# Mutating an antibody Fv against antihemorrhagic factor cHLP-A

The target is a fetuin-A-type cystatin domain of cHLP-A from Gloydius brevicauda: RNCPKCPILLPPNDPHVVDSVEYVLNKHNEKLSGHVYEVLEISRGQHKYEPEAFYVEFAIVEVNCTAQEARDGHHQCHPYTAGEDHIAFCRATVFRSHASLEKPKDENFESDCV

The starting binder is an antibody Fv: VH: QVQLVQSGAEVKKPGSSVKVSCKASGYTFTIYAIEWVRQAPGQGLEWMGIIIPKHDFEDYNQRFKGRVTITADESTSTAYMELSSLRSEDTAVYYCARRLLVNGSDQHLWGQGTLVTVSS VL: DIVMTQTPLSLSVTPGQPASISCRSSQSLENPFGRTFLHWYLQKPGQSPQLLIYEVSNRFSGVPDRFSGSGSGTDFTLKISRVEAEDVGVYYCMQSLLERSTFGQGTKLEIK

Binder residues carry HC (heavy chain) or LC (light chain), and residues without a prefix belong to the target. Numbering is sequential along each chain, not by an antibody scheme. All structures and effects here come from a predictive model rather than measurement, and real binding may differ.

## The site

The Fv starts across the target's strands and neighbouring loops. CDR-L1 covers F89 and V114, while CDR-H2 lies over L40, V61 and P79. Salt bridges join HC K54 to E22, HC R99 to E41 and LC R35 to E57. Each mutant is compared with the current lead, initially this design.

## HC F57V, HC E58S and LC F33W

HC F57 rests on V61, V63 and P79, HC E58 on H78, and LC F33 on the patch around F89. Predicted affinity is essentially unchanged, and the current lead stays. LC W33 hydrogen-bonds to the C90 backbone and HC S58 to that of C77, but the E22 salt bridge disappears, so gains and losses may cancel.

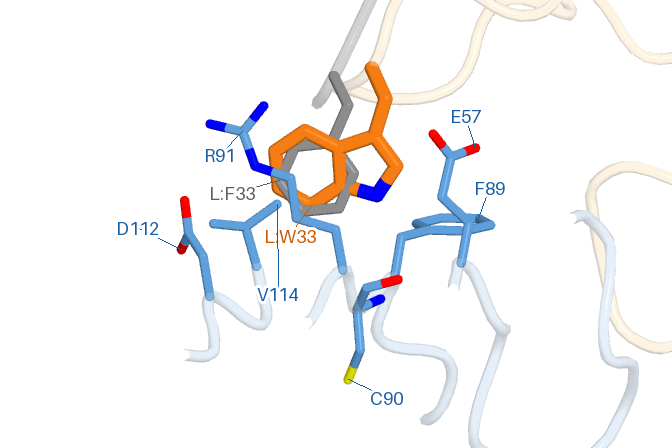
LC F33W with E57, F89 and R91, showing the old side chain in gray, the new in orange and target residues in blue. Here and below, any dashes link polar atoms that lie close in one sampled model; the text goes by what most predictions agree on, which may be fewer bonds.

## HC R99F, HC V102A and HC N103L

In CDR-H3, HC R99 pairs with E41, HC V102 touches P12, and HC N103 hydrogen-bonds to the backbone of L10, S43 and G45. The calculation disfavors this mutant. The Fv docks differently, with HC A102 against E84 and HC L103 against L40, plausibly because nonpolar side chains cannot replace the polar anchors.

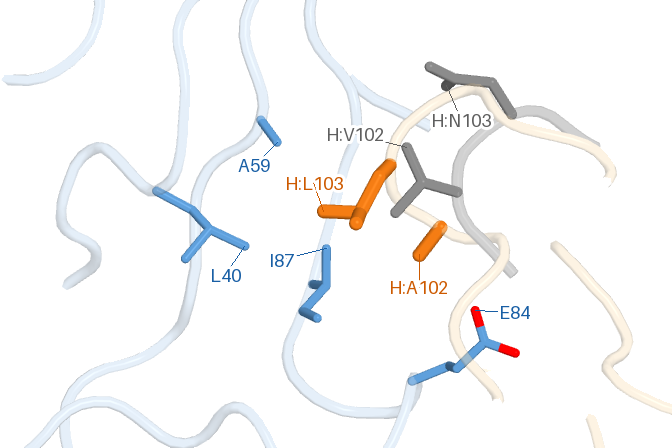
HC N103L and HC V102A near L40, E84 and I87, with the old binder overlaid on the new pose.

## HC H55V, LC R35Y and LC E99T

HC H55 hydrogen-bonds to E38 and LC E99 to H86, while LC R35 engages S43 and E57. The prediction is about level with the current lead. In a shifted pose, HC V55 meets P79 and LC Y35 lies against R44 and E57. Removing a positive charge beside R44 may offset the lost salt bridge to E57.

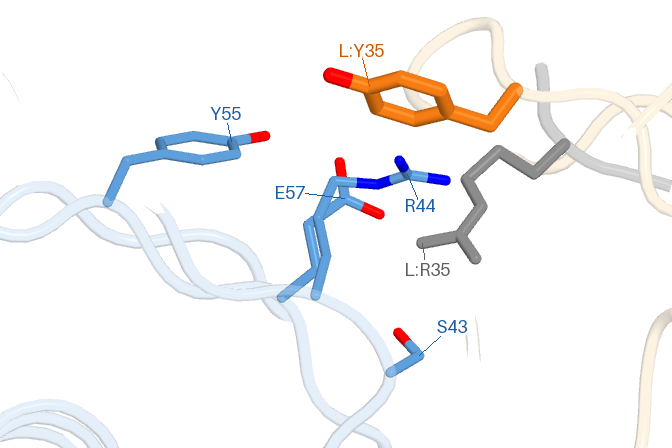
LC R35Y with S43, R44 and E57.

## HC A33Y, LC F33E and LC S96R

HC A33 and LC S96 only graze L40 and E41, respectively, whereas LC F33 covers the F89 patch. The predicted loss is large, and the Fv cannot be placed reliably. Charge on a hydrophobic patch and crowding at two small positions are both possible causes.

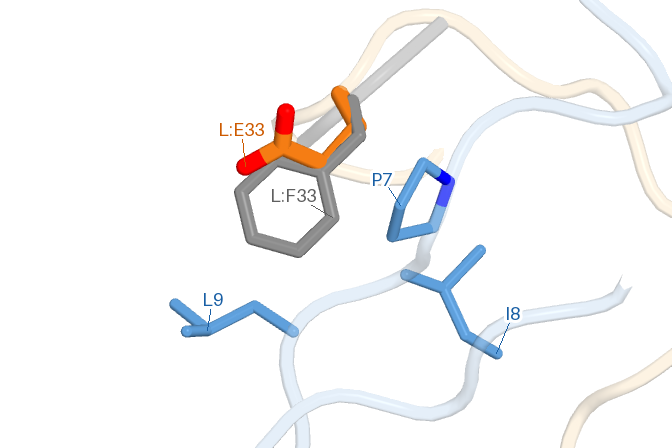
LC F33E with P7, I8 and L9, old binder overlaid.

## HC Y32T, HC A33I and LC P32M

HC Y32 contacts P12 and N13, HC A33 sits near L40, and LC P32 touches F89 and V114. Neither gain nor loss is predicted, so the current lead remains. HC T32 now meets E41 and HC I33 meets L40, in a different binding arrangement that apparently serves equally well.

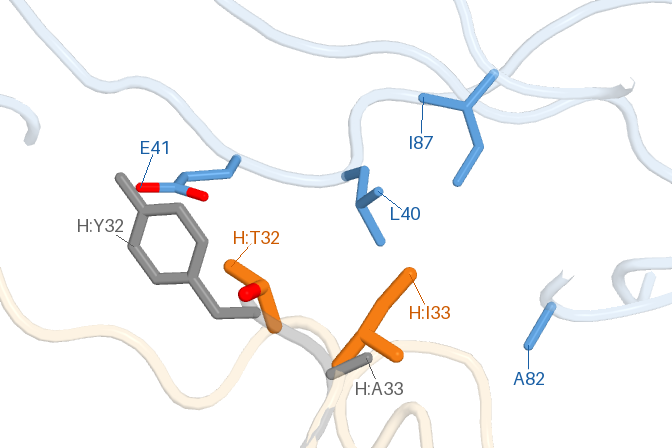
HC Y32T and HC A33I with L40 and E41, old binder overlaid.

## HC Y32N, HC K54N and LC F33L

HC Y32 hydrogen-bonds to the N13 backbone, HC K54 pairs with E22, and LC F33 lies against F89. This mutant is expected to be a much weaker binder. No dependable pose emerges, perhaps because two rings and a charge are removed together.

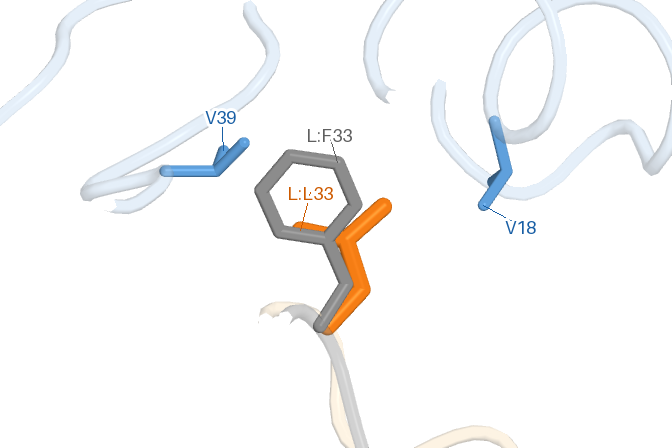
LC F33L with V18 and V39, old binder overlaid.

## HC R99N, HC N103L and LC R35Y

The arginines pair with E41 and E57, and HC N103 holds the target backbone. Predicted affinity is far lower, with no reliable placement. LC R35Y is tolerated in an earlier combination, so suspicion falls on the CDR-H3 mutations or the combined loss of polar contacts.

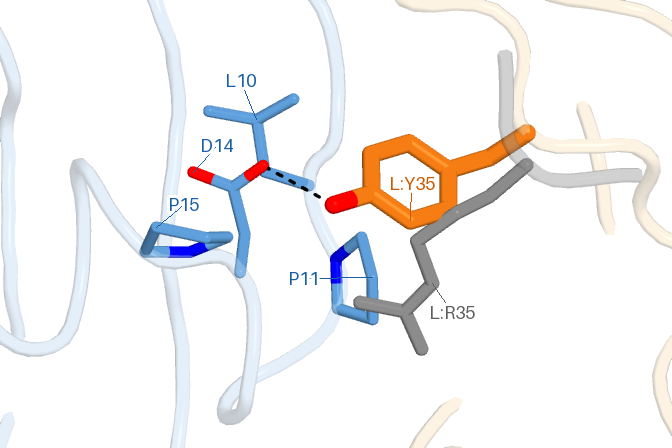
LC R35Y with L10, P11 and D14, old binder overlaid.

## HC F57Y and LC E99T

HC F57 sits on V61, V63 and P79, and LC E99 contacts L40, H86 and I87. The result is a predicted gain, and this mutant becomes the current lead.

As the pose shifts, HC Y57 lies against L40, T81, A82 and I87 and hydrogen-bonds to the backbone of G83 and E84. LC T99 also hydrogen-bonds to E84. Tyrosine adds a hydroxyl while keeping the ring, and threonine removes a negative charge that could repel E84. Both plausibly suit this loop, though their contributions cannot be separated.

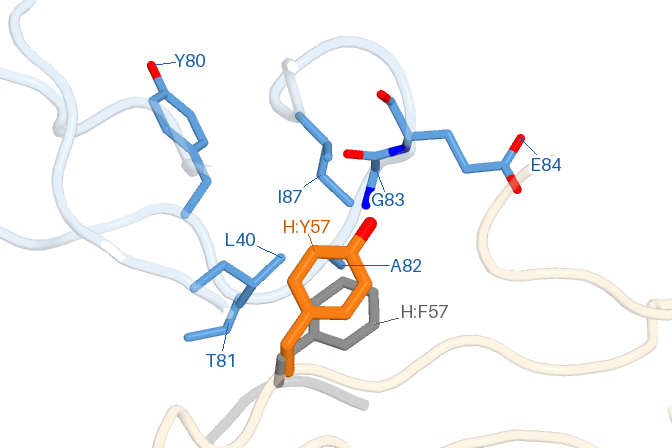
HC F57Y with L40, T81, G83 and E84, old binder overlaid.

## HC L101H, LC F33L and LC R35N

HC L101 contacts E41, LC F33 covers the F89 patch, and LC R35 pairs with E57. Together the mutations are predicted to destabilize the complex. HC H101 moves to P12, I42 and S43, LC L33 no longer reaches D112 or V114, and LC N35 hydrogen-bonds to E57. Reduced coverage and the missing salt bridge may outweigh the new bonds.

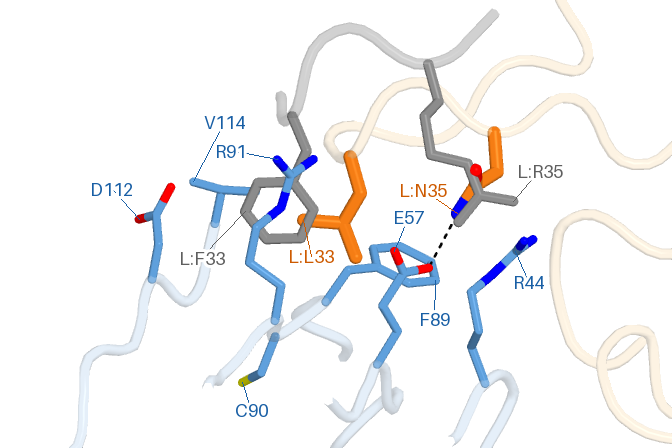
LC F33L and LC R35N with E57, F89 and V114.

## HC L100K and LC T99H

HC L100 lies against E41 and S43, and LC T99 hydrogen-bonds to E84. The calculation strongly disfavors the pair and leaves the pose uncertain. Lysine near E41 looks attractive on paper, but burying its charge or disturbing the E84 bonds could be costly.

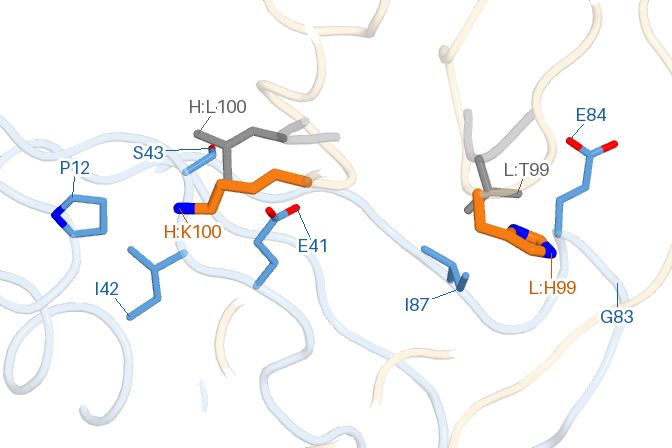
HC L100K and LC T99H with E41, S43 and E84.

## HC L100H, LC L98N and LC R100W

HC L100 touches E41 and S43, LC L98 touches E84 and F89, and the LC R100 backbone bonds to E84. A large predicted loss follows. Without a trustworthy pose, disruption of CDR-L3 around E84 is only a possible explanation.

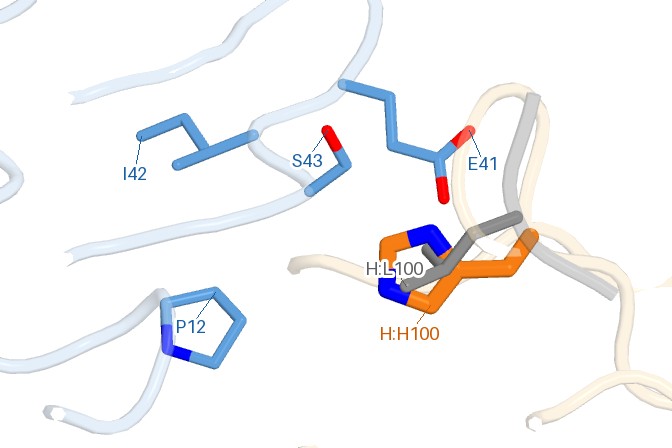
HC L100H with P12, E41 and S43.

## HC H55K, HC L100A and HC V102G

HC H55 contacts E38 and L40, while HC L100 and HC V102 both meet E41 and S43. Predicted affinity is slightly higher, and all three mutations enter the current lead. HC K55 hydrogen-bonds to the V39 backbone, but HC A100 and HC G102 make little contact. Smaller side chains may let neighbours settle, since HC I52 now reaches E41.

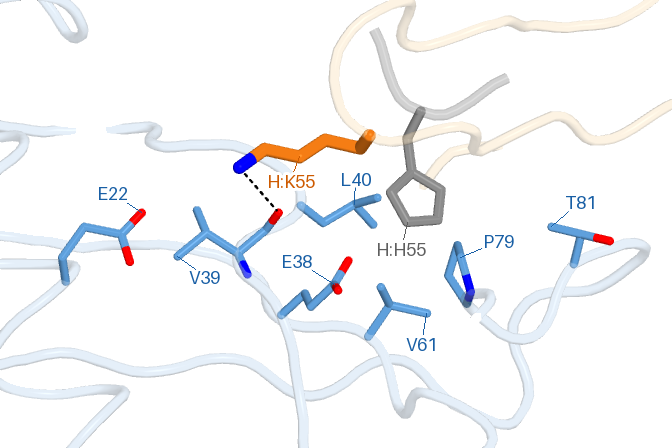
HC H55K with E38, V39 and L40.

## HC I31S, HC K55V and HC D56G

HC I31 touches N13, HC K55 bonds to V39, and HC D56 bonds to H78. The calculation slightly favors this mutant, which becomes the current lead. HC V55 nestles against E38 and P79, while HC S31 and HC G56 hardly reach the target. HC K54 regains its salt bridge to E22, perhaps helped by the flexibility of glycine.

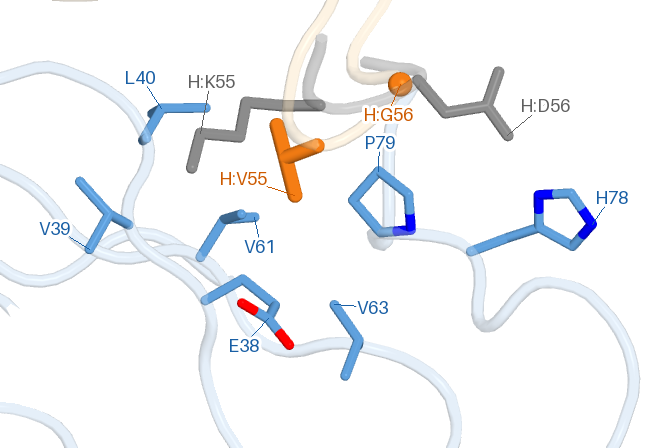
HC K55V and HC D56G with E38, H78 and P79.

## HC I52Y and HC E58T

HC I52 rests on L40 and E41, and HC E58 only brushes T81. Predicted affinity hardly moves, and neither mutation is kept. Both new residues retain the same partners, suggesting room for a ring at HC position 52 but little benefit.

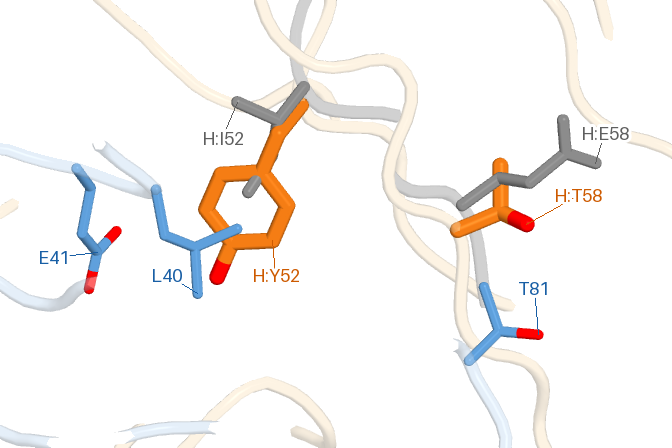
HC I52Y and HC E58T with L40, E41 and T81.

## HC E58T, HC N103D and LC R35Y

HC E58 and HC N103 make only marginal contacts, whereas LC R35 engages S43, R44 and E57. This combination is predicted to destabilize the complex greatly. HC D103 touches L9, and LC Y35 stays against R44 and E57 without the salt bridge or S43 bonds. The E22 bridge also goes. Since the other two mutations are tolerated elsewhere, charge beside nonpolar L9 may contribute.

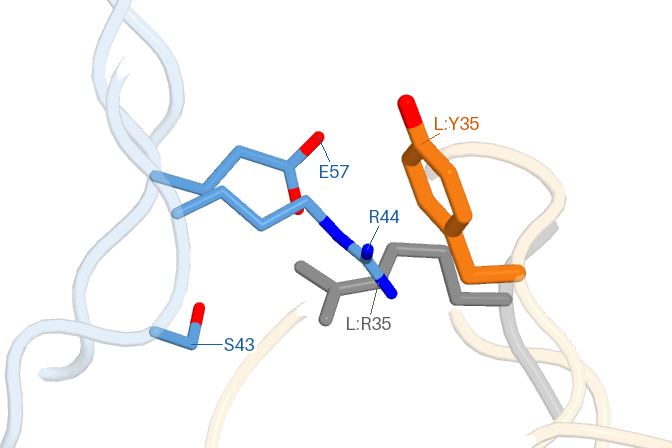
LC R35Y with S43, R44 and E57.

## HC E58A, HC N103Q and LC P32R

HC E58 lies near T81, HC N103 near L9 and G45, and LC P32 against F89 and V114. A far weaker binder is expected. Its placement is too uncertain to explain why, although longer side chains might fit poorly in either CDR-H3 or CDR-L1.

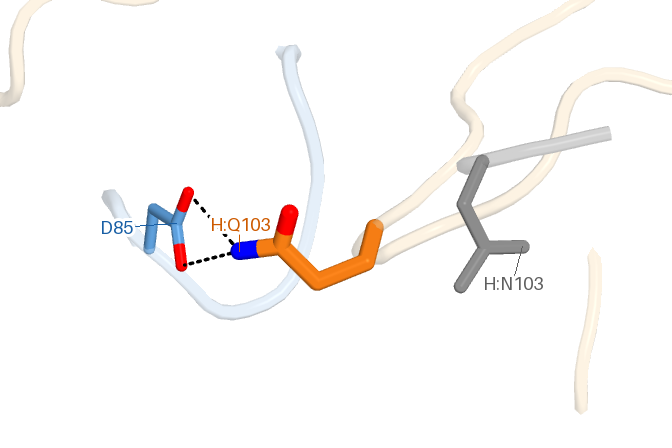
HC N103Q with D85, old binder overlaid.

## HC K54N, HC Y57W and HC S105Y

HC K54 pairs with E22, HC Y57 bonds to the G83 backbone, and HC S105 skims P11. Predicted affinity is much lower, and the binding mode is unresolved. Tryptophan is bulkier than tyrosine and lacks its hydroxyl, but either accompanying mutation could also be responsible.

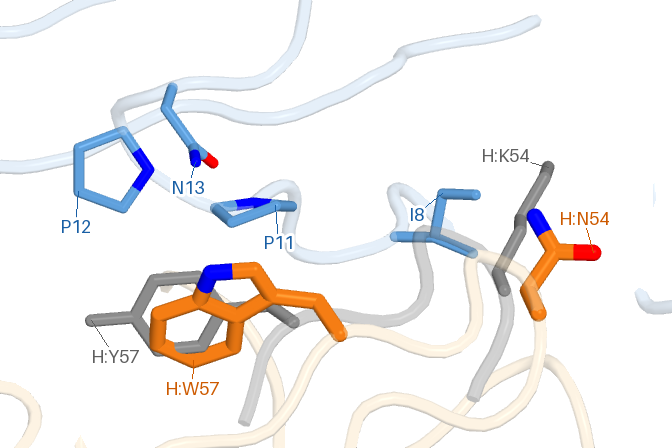
HC Y57W and HC K54N with P11, P12 and N13, old binder overlaid.

## HC V55T, HC S105W and LC R100Y

HC V55 contacts E38 and P79, HC S105 is near P11, and LC R100 bonds to E84 through its backbone. The mutant is heavily disfavored by the calculation. HC W105 spreads over L9 to P12, but LC Y100 leaves E84, and the bonds to E22 and G83 vanish. Added surface apparently cannot repay these polar losses.

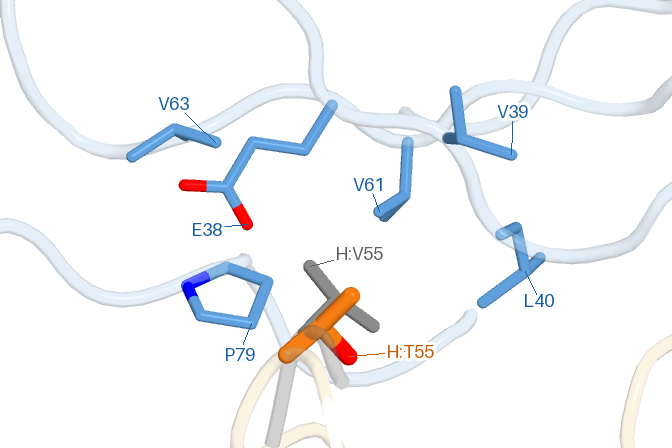
HC V55T with E38, V39 and P79.

## HC D59V, LC P32V and LC L98H

HC D59 lightly touches A82 and G83, while LC P32 and LC L98 both contact F89. The predicted loss is large, with no credible pose to inspect. Disturbing two partners of F89 at once is a plausible cause.

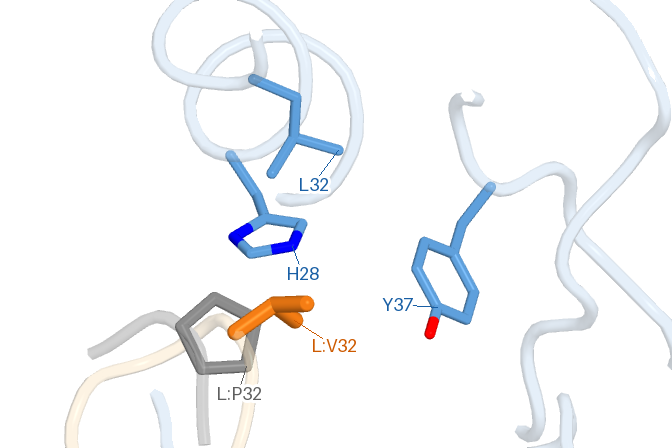
LC P32V with H28, L32 and Y37, old binder overlaid.

## The final design and what the target wants

The best design overall is the current lead formed by adding HC I31S, HC K55V and HC D56G: VH: QVQLVQSGAEVKKPGSSVKVSCKASGYTFTSYAIEWVRQAPGQGLEWMGIIIPKVGYEDYNQRFKGRVTITADESTSTAYMELSSLRSEDTAVYYCARRALGNGSDQHLWGQGTLVTVSS VL: DIVMTQTPLSLSVTPGQPASISCRSSQSLENPFGRTFLHWYLQKPGQSPQLLIYEVSNRFSGVPDRFSGSGSGTDFTLKISRVEAEDVGVYYCMQSLLTRSTFGQGTKLEIK

Relative to the start, it carries HC I31S, HC H55V, HC D56G, HC F57Y, HC L100A, HC V102G and LC E99T, and its predicted affinity is far higher.

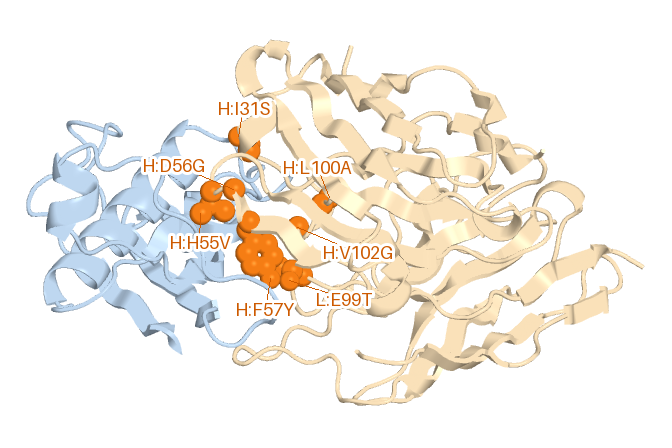
The final complex, with the target pale blue, the binder pale orange and side chains that differ from the start as orange spheres.

The predictions favor nonpolar cover on the target's strands. LC P32, an aromatic ring at LC position 33 and LC L98 surround F89, while HC I52, HC V55 and HC Y57 cover the region of L40 and P79. The loop at G83 and E84 suits neutral hydrogen-bonding side chains, namely HC Y57 and LC T99, supported by the LC R100 backbone. Positive charges at HC K54, HC R99 and LC R35 match E22, E41 and E57, although the first and last bridges can be lost in some combinations without a net cost.

Small residues suffice at HC positions 31, 56, 100 and 102. The calculation disfavors combinations that put charge on the F89 patch, shrink LC F33, replace HC R99 or HC N103, enlarge HC S105, or disturb CDR-L3 around E84. Because every mutant combines mutations, these preferences are inferences about groups of changes rather than proven effects of single residues.